User: The target is an FMN-binding domain-containing protein from Fusobacteriaceae, and the binder is a nanobody.

Target sequence: MKKILIVVGILSGISAFAADHRDGTYRGVFVSGQETQTEVQFKLKNDIVSNTRFRTLQYKGKNYLKDKNLENIKNEYLAALKATEGKNINDAKEMLYSPEKIEMAGATVRASKIRAAMQNALNSGVYKPDNK

Starting binder: QVQLVETGGGLVQAGGSLRLSCAASGNISDLIEMGWYRQAPGKQRELVAAIADDGFIDYADSVQGRFTISRDNAKNAVYLQMNSLTPEDTAVYFCNAETERPRGRIRYIPYWGQGTQVTVSS

Here is the predicted structure of the unmutated complex.
Amino acid sequence: MKKILIVVGILSGISAFAADHRDGTYRGVFVSGQETQTEVQFKLKNDIVSNTRFRTLQYKGKNYLKDKNLENIKNEYLAALKATEGKNINDAKEMLYSPEKIEMAGATVRASKIRAAMQNALNSGVYKPDNK
Amino acid sequence: QVQLVETGGGLVQAGGSLRLSCAASGNISDLIEMGWYRQAPGKQRELVAAIADDGFIDYADSVQGRFTISRDNAKNAVYLQMNSLTPEDTAVYFCNAETERPRGRIRYIPYWGQGTQVTVSS
Repeated sequence: MKKILIVVGILSGISAFAADHRDGTYRGVFVSGQETQTEVQFKLKNDIVSNTRFRTLQYKGKNYLKDKNLENIKNEYLAALKATEGKNINDAKEMLYSPEKIEMAGATVRASKIRAAMQNALNSGVYKPDNK
Repeated sequence: QVQLVETGGGLVQAGGSLRLSCAASGNISDLIEMGWYRQAPGKQRELVAAIADDGFIDYADSVQGRFTISRDNAKNAVYLQMNSLTPEDTAVYFCNAETERPRGRIRYIPYWGQGTQVTVSS
């Protein structure tokens, strides 16, 4: 009795393997000098990225999120960030190392800021609002 | 300074509905996001729903499909329509707003309402 059914049960348990990161909303930054140039927010569920957005996107005082003359630059950043959706977080970071697969001007430097902000978010853990 | 005034909490039976309202006043020109968080006794405050000035919306998984957030930019108000309520939705609900900071390391500034009790009886 005792034999093959137990092995099948073990295999079924493998499919329930937990994610490496807690599920929730993450916020992370890339800072250069005294300037937060990139802040990202995203959701992780079973390590899968979703619901991404920039909360801050600026360079040397130029606010790419608010300045209509910089909308093309904003849209290039946003395309790179949106390309992470649906991927495992590790695959998303790996994609951002390969900027030639992303249609983004200056992709090496700009993708590295997104990647750094995402890693900073992982290091910080699930976002918990300050209620003071 | 931003002040948030919440209304619409109360007692409701399971399966029922409530609508929460929150109006922002004060230095509101830099508001970039408004939303709702909730806190049950002995638990951490958690996101329920948020809506940003660019139209981005986020819901907690536990309320997706049952709750709807909306915003009236002319009134600087946010609303939470809560349908199909269950006892697990019982909590104090806090309105939240965030303003954009100037350049620098400092992130957005959060503001909180006083909270409104929602109690869902079985």

How does the starting design sit?

Model: All structures and binding effects here are computed, not measured in an experiment. Numbering runs sequentially along each chain, with no antibody scheme.

The binder lies against positively charged target strands. Its Glu33 and Glu98 form salt bridges with target Arg27 and Arg55, and Glu33 also reaches Arg53. Binder Phe56 rests on target Asn51 and Arg53, while binder Asp58 and Asp61 pair with target Lys43. CDR3 extends to target Gln34, and framework residues Tyr37 and Trp112 cover target Pro129.

User: Take that as the reference, the best design so far. The first step puts isoleucine in place of both Glu98 and Tyr108 in CDR3. Which is predicted to bind more tightly?

Model: The reference, by far. The variant has no reliable pose. Glu98 pairs with target Arg27 and Arg55, and Tyr108 hydrogen-bonds to target Arg55 and Thr56. Isoleucine offers neither charge nor a polar group, though the blame can't be divided between the mutations.

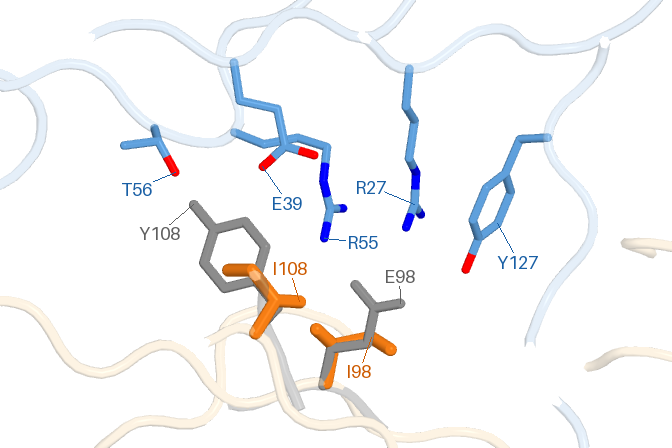
Isoleucines at 98 and 108, laid onto the earlier pose near target Arg27, Arg55 and Thr56, with old side chains gray, new ones orange and target residues blue. Throughout, dashed lines are the polar contacts of just the one model drawn; the text goes by what most predictions agree on, which may be fewer bonds.

User: Does arginine in place of Gly104, in CDR3, make the binder less effective in the model?

Model: No, far more effective, and this becomes the reference. Glycine only grazes target Gln34 and Thr36. Arginine hydrogen-bonds to Gln34 and forms a salt bridge with target Glu35, while its backbone bonds to target Gln58. Its length and charge probably suit this acidic spot on a largely basic surface.

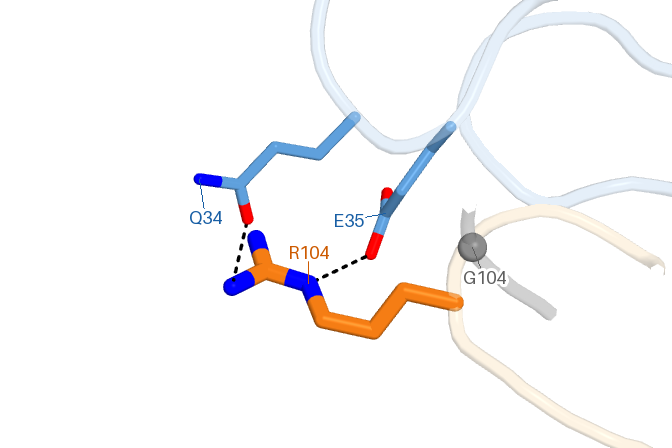
Arginine in place of Gly104 beside target Gln34 and Glu35, with the old binder laid onto the new pose.

User: Does glutamine in place of both Phe56 and Asp58, in CDR2, improve predicted binding?

Model: No, it makes it far worse, leaving no dependable pose. The mutations remove the ring lying on target Asn51 and Arg53, and the acid that pairs with target Lys43 and hydrogen-bonds to target Thr25, Gln41 and Asn51. Either loss could matter.

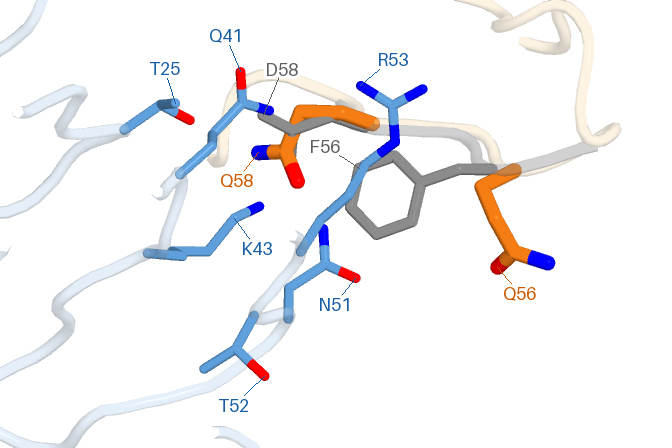
Glutamines at 56 and 58, laid onto the earlier pose near target Lys43, Asn51 and Arg53.

User: Tell me plainly whether glycine in place of Ile32 in CDR1, with valine in place of Ile106 in CDR3, is predicted to help or harm.

Model: It harms, severely. Position 32 loses its faint touch on target Lys66. Ile106 lies against target Gln58 and Asn63, with backbone bonds to target Gln37 and Gln58, whereas valine meets only target Thr56. A looser CDR1 or a less snug CDR3 could be responsible.

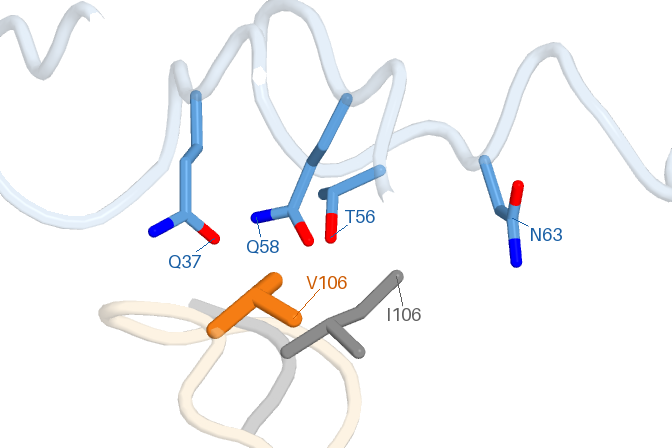
Valine in place of Ile106, with target Gln37, Thr56, Gln58 and Asn63.

User: Compare the reference with lysine in place of Ile32 and valine in place of Tyr108. Which is modelled as tighter?

Model: The variant, which becomes the reference. The local contacts don't explain why: Lys32 sits near the like charge of target Lys66, and valine gives up tyrosine's packing on target Arg55 and Thr56. Elsewhere, binder Glu98 gains a hydrogen bond to target Tyr127 and binder Phe56 reaches target Thr52. The interface may settle better overall, but neither mutation can be credited alone.

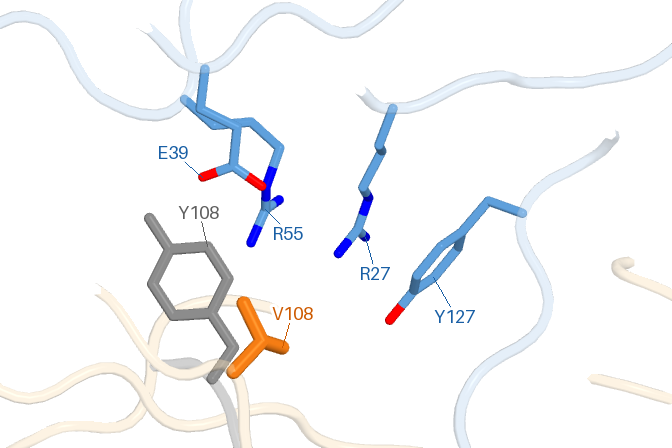
Valine in place of Tyr108 near target Arg27, Arg55 and Tyr127, with the old binder laid onto the new pose.

User: Does aspartate in place of Glu33 in CDR1, with leucine in place of Ile57 in CDR2, weaken predicted binding?

Model: No, it strengthens it, and both carry forward. In the preceding reference, Glu33 pairs with target Arg27 and Arg55. The shorter aspartate also engages Arg53, perhaps because it sits more centrally among them. Position 57 goes from skimming target Asn51 to a backbone hydrogen bond with it. The gain comes despite binder Asp54 and Asp58 losing their salt bridges.

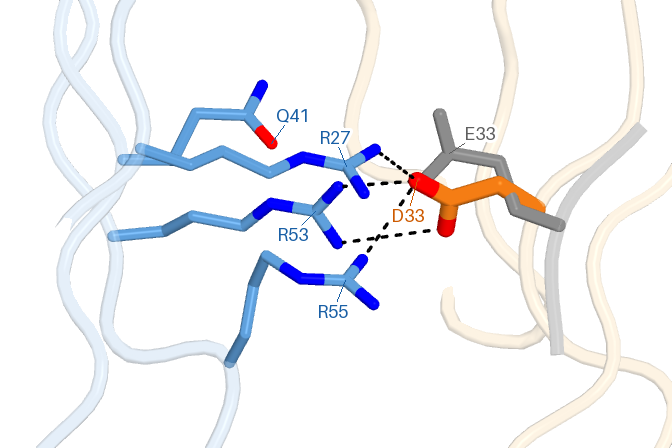
Aspartate in place of Glu33, with target Arg27, Arg53 and Arg55.

User: Is aspartate in place of Asn96, at the base of CDR3, expected to improve binding?

Model: No, it makes it much worse. Asparagine only brushes target Pro129, and aspartate makes no lasting contact, which explains little. Binder Glu98 loses its packing on target Tyr127, and binder Glu100 switches from target Arg55 to Lys66, so the unpaired charge may disturb the loop.

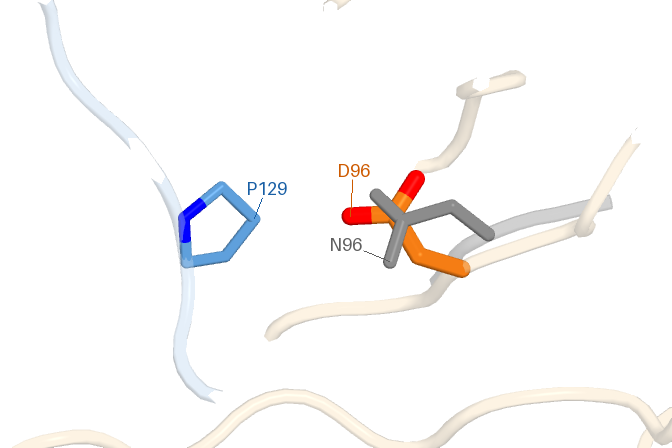
Aspartate in place of Asn96, with target Pro129.

User: In CDR3 again, does tryptophan in place of Glu98, with tyrosine in place of Glu100, help or harm in the predictions?

Model: It harms greatly, and no convincing pose emerges. Glu98 holds target Arg27 and Tyr127, while Glu100 pairs with target Arg55, though it lies near the like charge of target Glu39. Bulky, uncharged rings apparently can't stand in for this pair of acids.

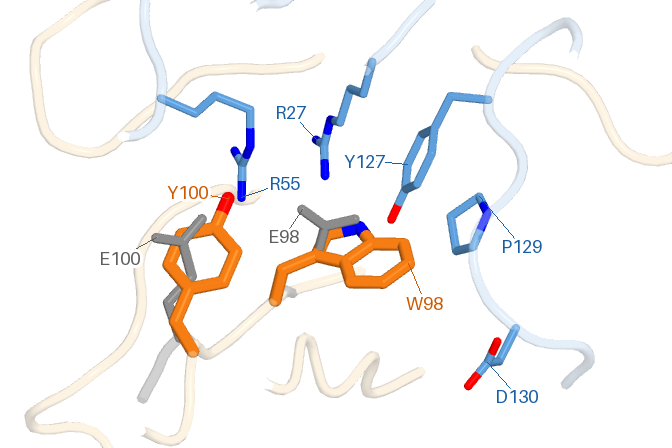
Tryptophan at 98 and tyrosine at 100, laid onto the earlier pose near target Arg27, Arg55 and Tyr127.

User: With asparagine in place of Arg104 and lysine in place of Pro110, both in CDR3, which design is predicted to hold tighter?

Model: The reference, by a wide margin. Arg104's packing on target Glu35 and its backbone bonds to target Thr36 and Gln58 give way to a glancing contact with target Gln37. Lys110 hydrogen-bonds to target Tyr127 instead of resting on Pro129, and the binder shifts. This fits arginine's earlier benefit, although the lysine may contribute.

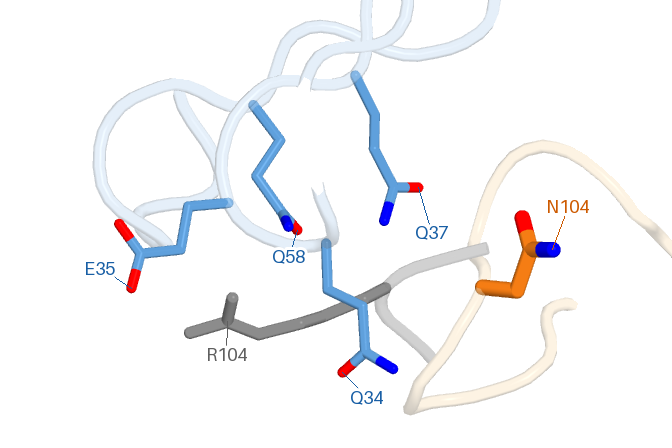
Asparagine in place of Arg104, with target Glu35, Gln37 and Gln58.

User: Does tyrosine in place of Phe56, with isoleucine in place of Arg105 in CDR3, make the modelled binder less effective?

Model: Yes, less effective. Tyrosine still lies on target Asn51 and Arg53 and adds hydrogen bonds to Asn51. Isoleucine packs against target Val31 and Gln34, but Arg105's backbone bond to Gln34 goes, as does binder Arg104's packing on target Glu35. The cost may lie in CDR3, but this step can't separate the mutations.

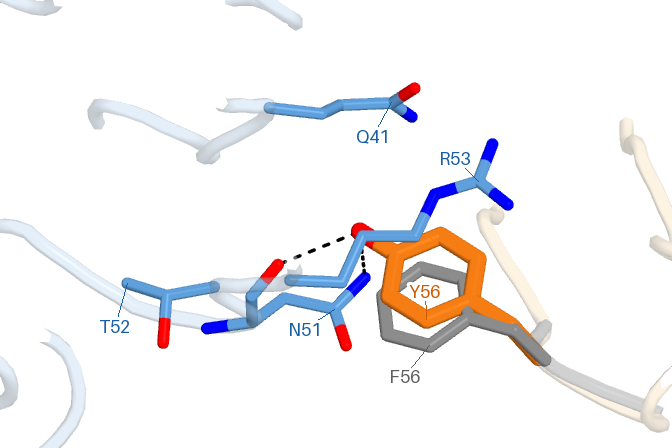
Tyrosine in place of Phe56, with target Gln41, Asn51, Thr52 and Arg53.

User: Does serine in place of Phe56, alone, improve predicted binding?

Model: No, it is far worse. The ring spans target Asn51, Thr52 and Arg53, while serine scarcely reaches Arg53. This isolates the position and suggests that a broad, flat side chain matters here.

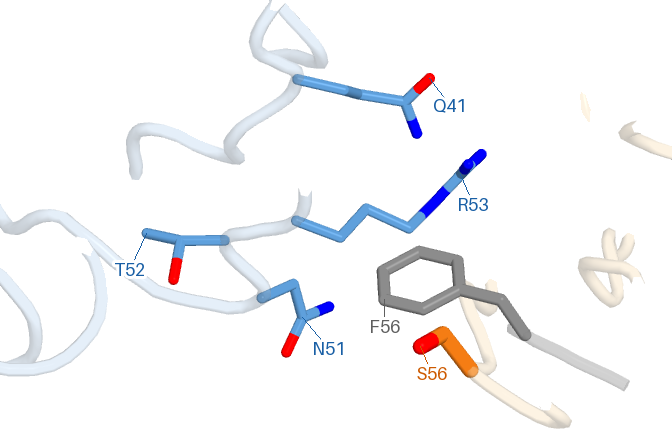
Serine in place of Phe56, with target Asn51, Thr52 and Arg53.

User: Is threonine in place of Asn96 predicted to help or harm?

Model: Neither, really, so asparagine stays. Like aspartate, threonine loses the faint contact with target Pro129. That contact therefore seems dispensable, and aspartate's penalty more likely comes from its charge.

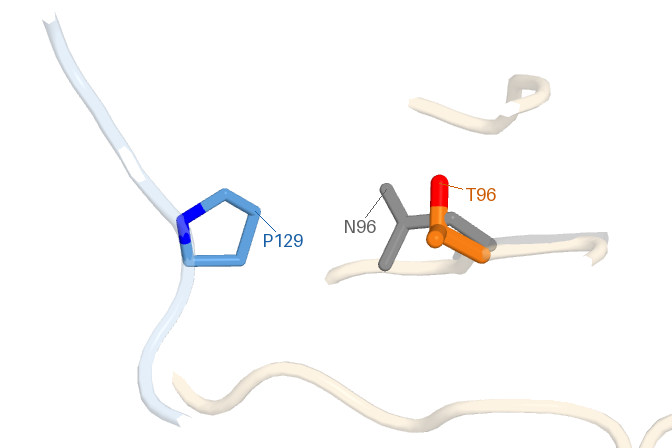
Threonine in place of Asn96, with target Pro129.

User: Set tryptophan in place of Asp33, with aspartate in place of Glu98, against the reference. Which should bind more tightly?

Model: The predictions strongly prefer the reference, and the variant can't be placed with confidence. Tryptophan removes the acid facing target Arg27, Arg53 and Arg55. Asp98 keeps its charge but may be too short for target Arg27 and Tyr127.

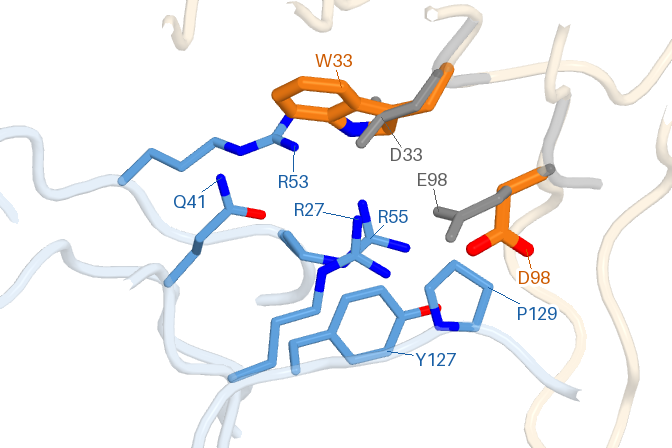
Tryptophan at 33 and aspartate at 98, laid onto the earlier pose near target Arg27, Arg53, Arg55 and Tyr127.

User: Do valine in place of Ala52 and proline in place of Phe56, both in CDR2, weaken computed binding?

Model: Yes, greatly. Valine packs on target Arg53, which alanine hardly reaches, but proline keeps none of the ring's contacts. The pose moves, and binder Tyr59 and Asp61 lose their bonds to target Lys43. Given the serine result, the missing ring is a likely cause.

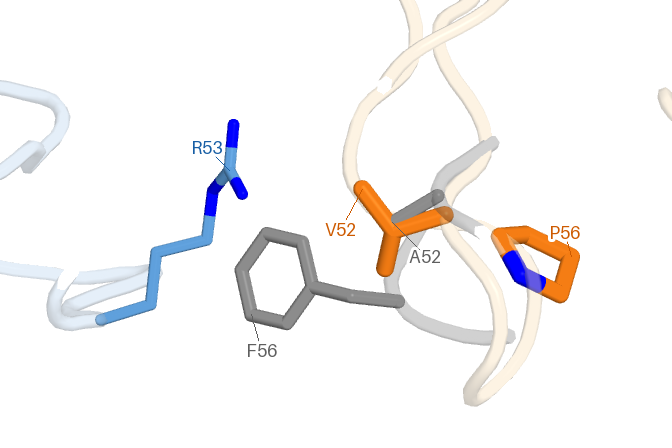
Valine at 52 and proline at 56 near target Arg53, with the old binder laid onto the new pose.

User: Does restoring isoleucine in place of Leu57 improve predicted binding?

Model: No, it's roughly neutral, and leucine stays. Both residues hydrogen-bond to target Asn51 through the backbone. This suggests that Asp33 supplied most of the gain when it arrived with Leu57.

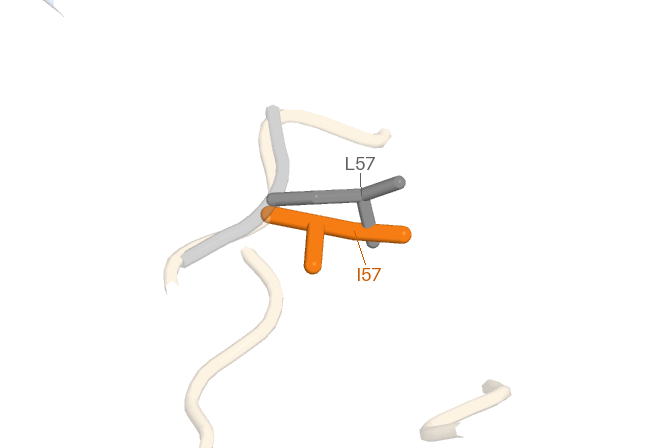
Isoleucine in place of Leu57, with no target residue close enough to be drawn.

User: Plainly, is isoleucine in place of Asp33, with aspartate in place of Glu98, expected to help or harm?

Model: It harms badly, with no trustworthy pose. Like tryptophan, isoleucine can't pair with target Arg27, Arg53 or Arg55. Both variants also shorten Glu98, however, so neither isolates the loss of Asp33.

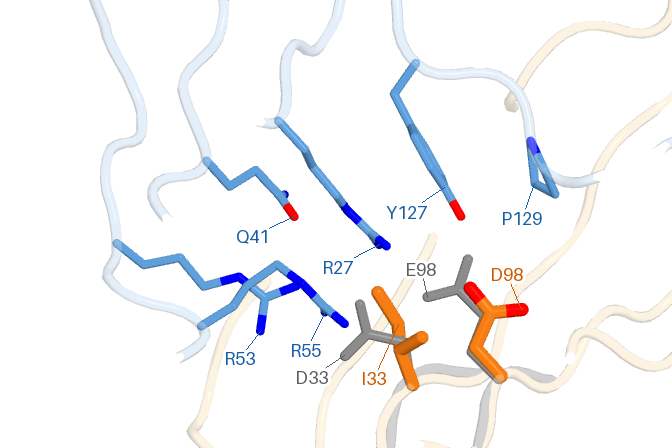
Isoleucine at 33 and aspartate at 98, laid onto the earlier pose near target Arg27, Arg53, Arg55 and Tyr127.

User: Compare valine in place of Pro110 with the reference. Which is predicted to be tighter?

Model: Neither; they look equivalent, so proline stays. Valine keeps the packing on target Pro129 and adds target Asp130, while binder Glu100 trades target Arg55 for Lys66 and binder Arg104 loses its packing on target Glu35. The changes may roughly cancel.

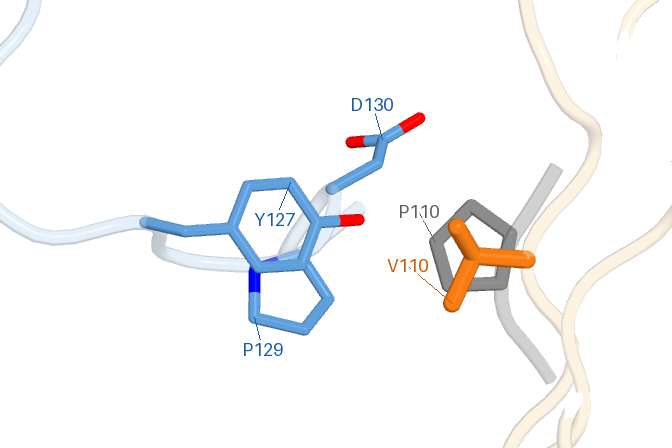
Valine in place of Pro110, with target Tyr127, Pro129 and Asp130.

User: Which design is best overall, and what does this target want?

Model: The best carries Lys32, Asp33, Leu57, Arg104 and Val108. It has a confident modelled interface and is predicted to bind far better than the start.

Final binder: QVQLVETGGGLVQAGGSLRLSCAASGNISDLKDMGWYRQAPGKQRELVAAIADDGFLDYADSVQGRFTISRDNAKNAVYLQMNSLTPEDTAVYFCNAETERPRRRIRVIPYWGQGTQVTVSS

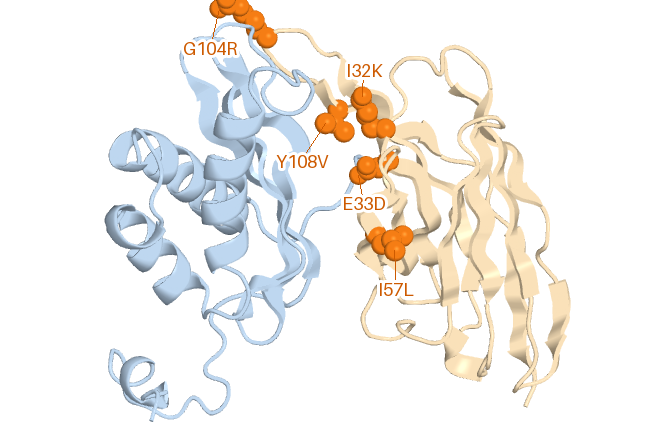
The final complex, with the target pale blue, the binder pale orange and side chains that differ from the start as orange spheres.

The predictions favor acids facing target Arg27, Arg53 and Arg55: aspartate at binder position 33, with glutamates at 98 and 100. They favor an aromatic ring at 56 over target Asn51 to Arg53, and arginine at 104 beside target Glu35. Binder Asp61 pairs with target Lys43 and Lys45, while binder Tyr37, Pro110 and Trp112 cover target Pro129. Conservative swaps are tolerated at binder positions 57, 96 and 110, provided 96 stays uncharged.

The predictions argue against removing the ring at 56 or putting an acid at 96. They also disfavor replacing the central acids with hydrophobic residues or shortening Arg104 or Ile106, though that evidence comes from paired mutations.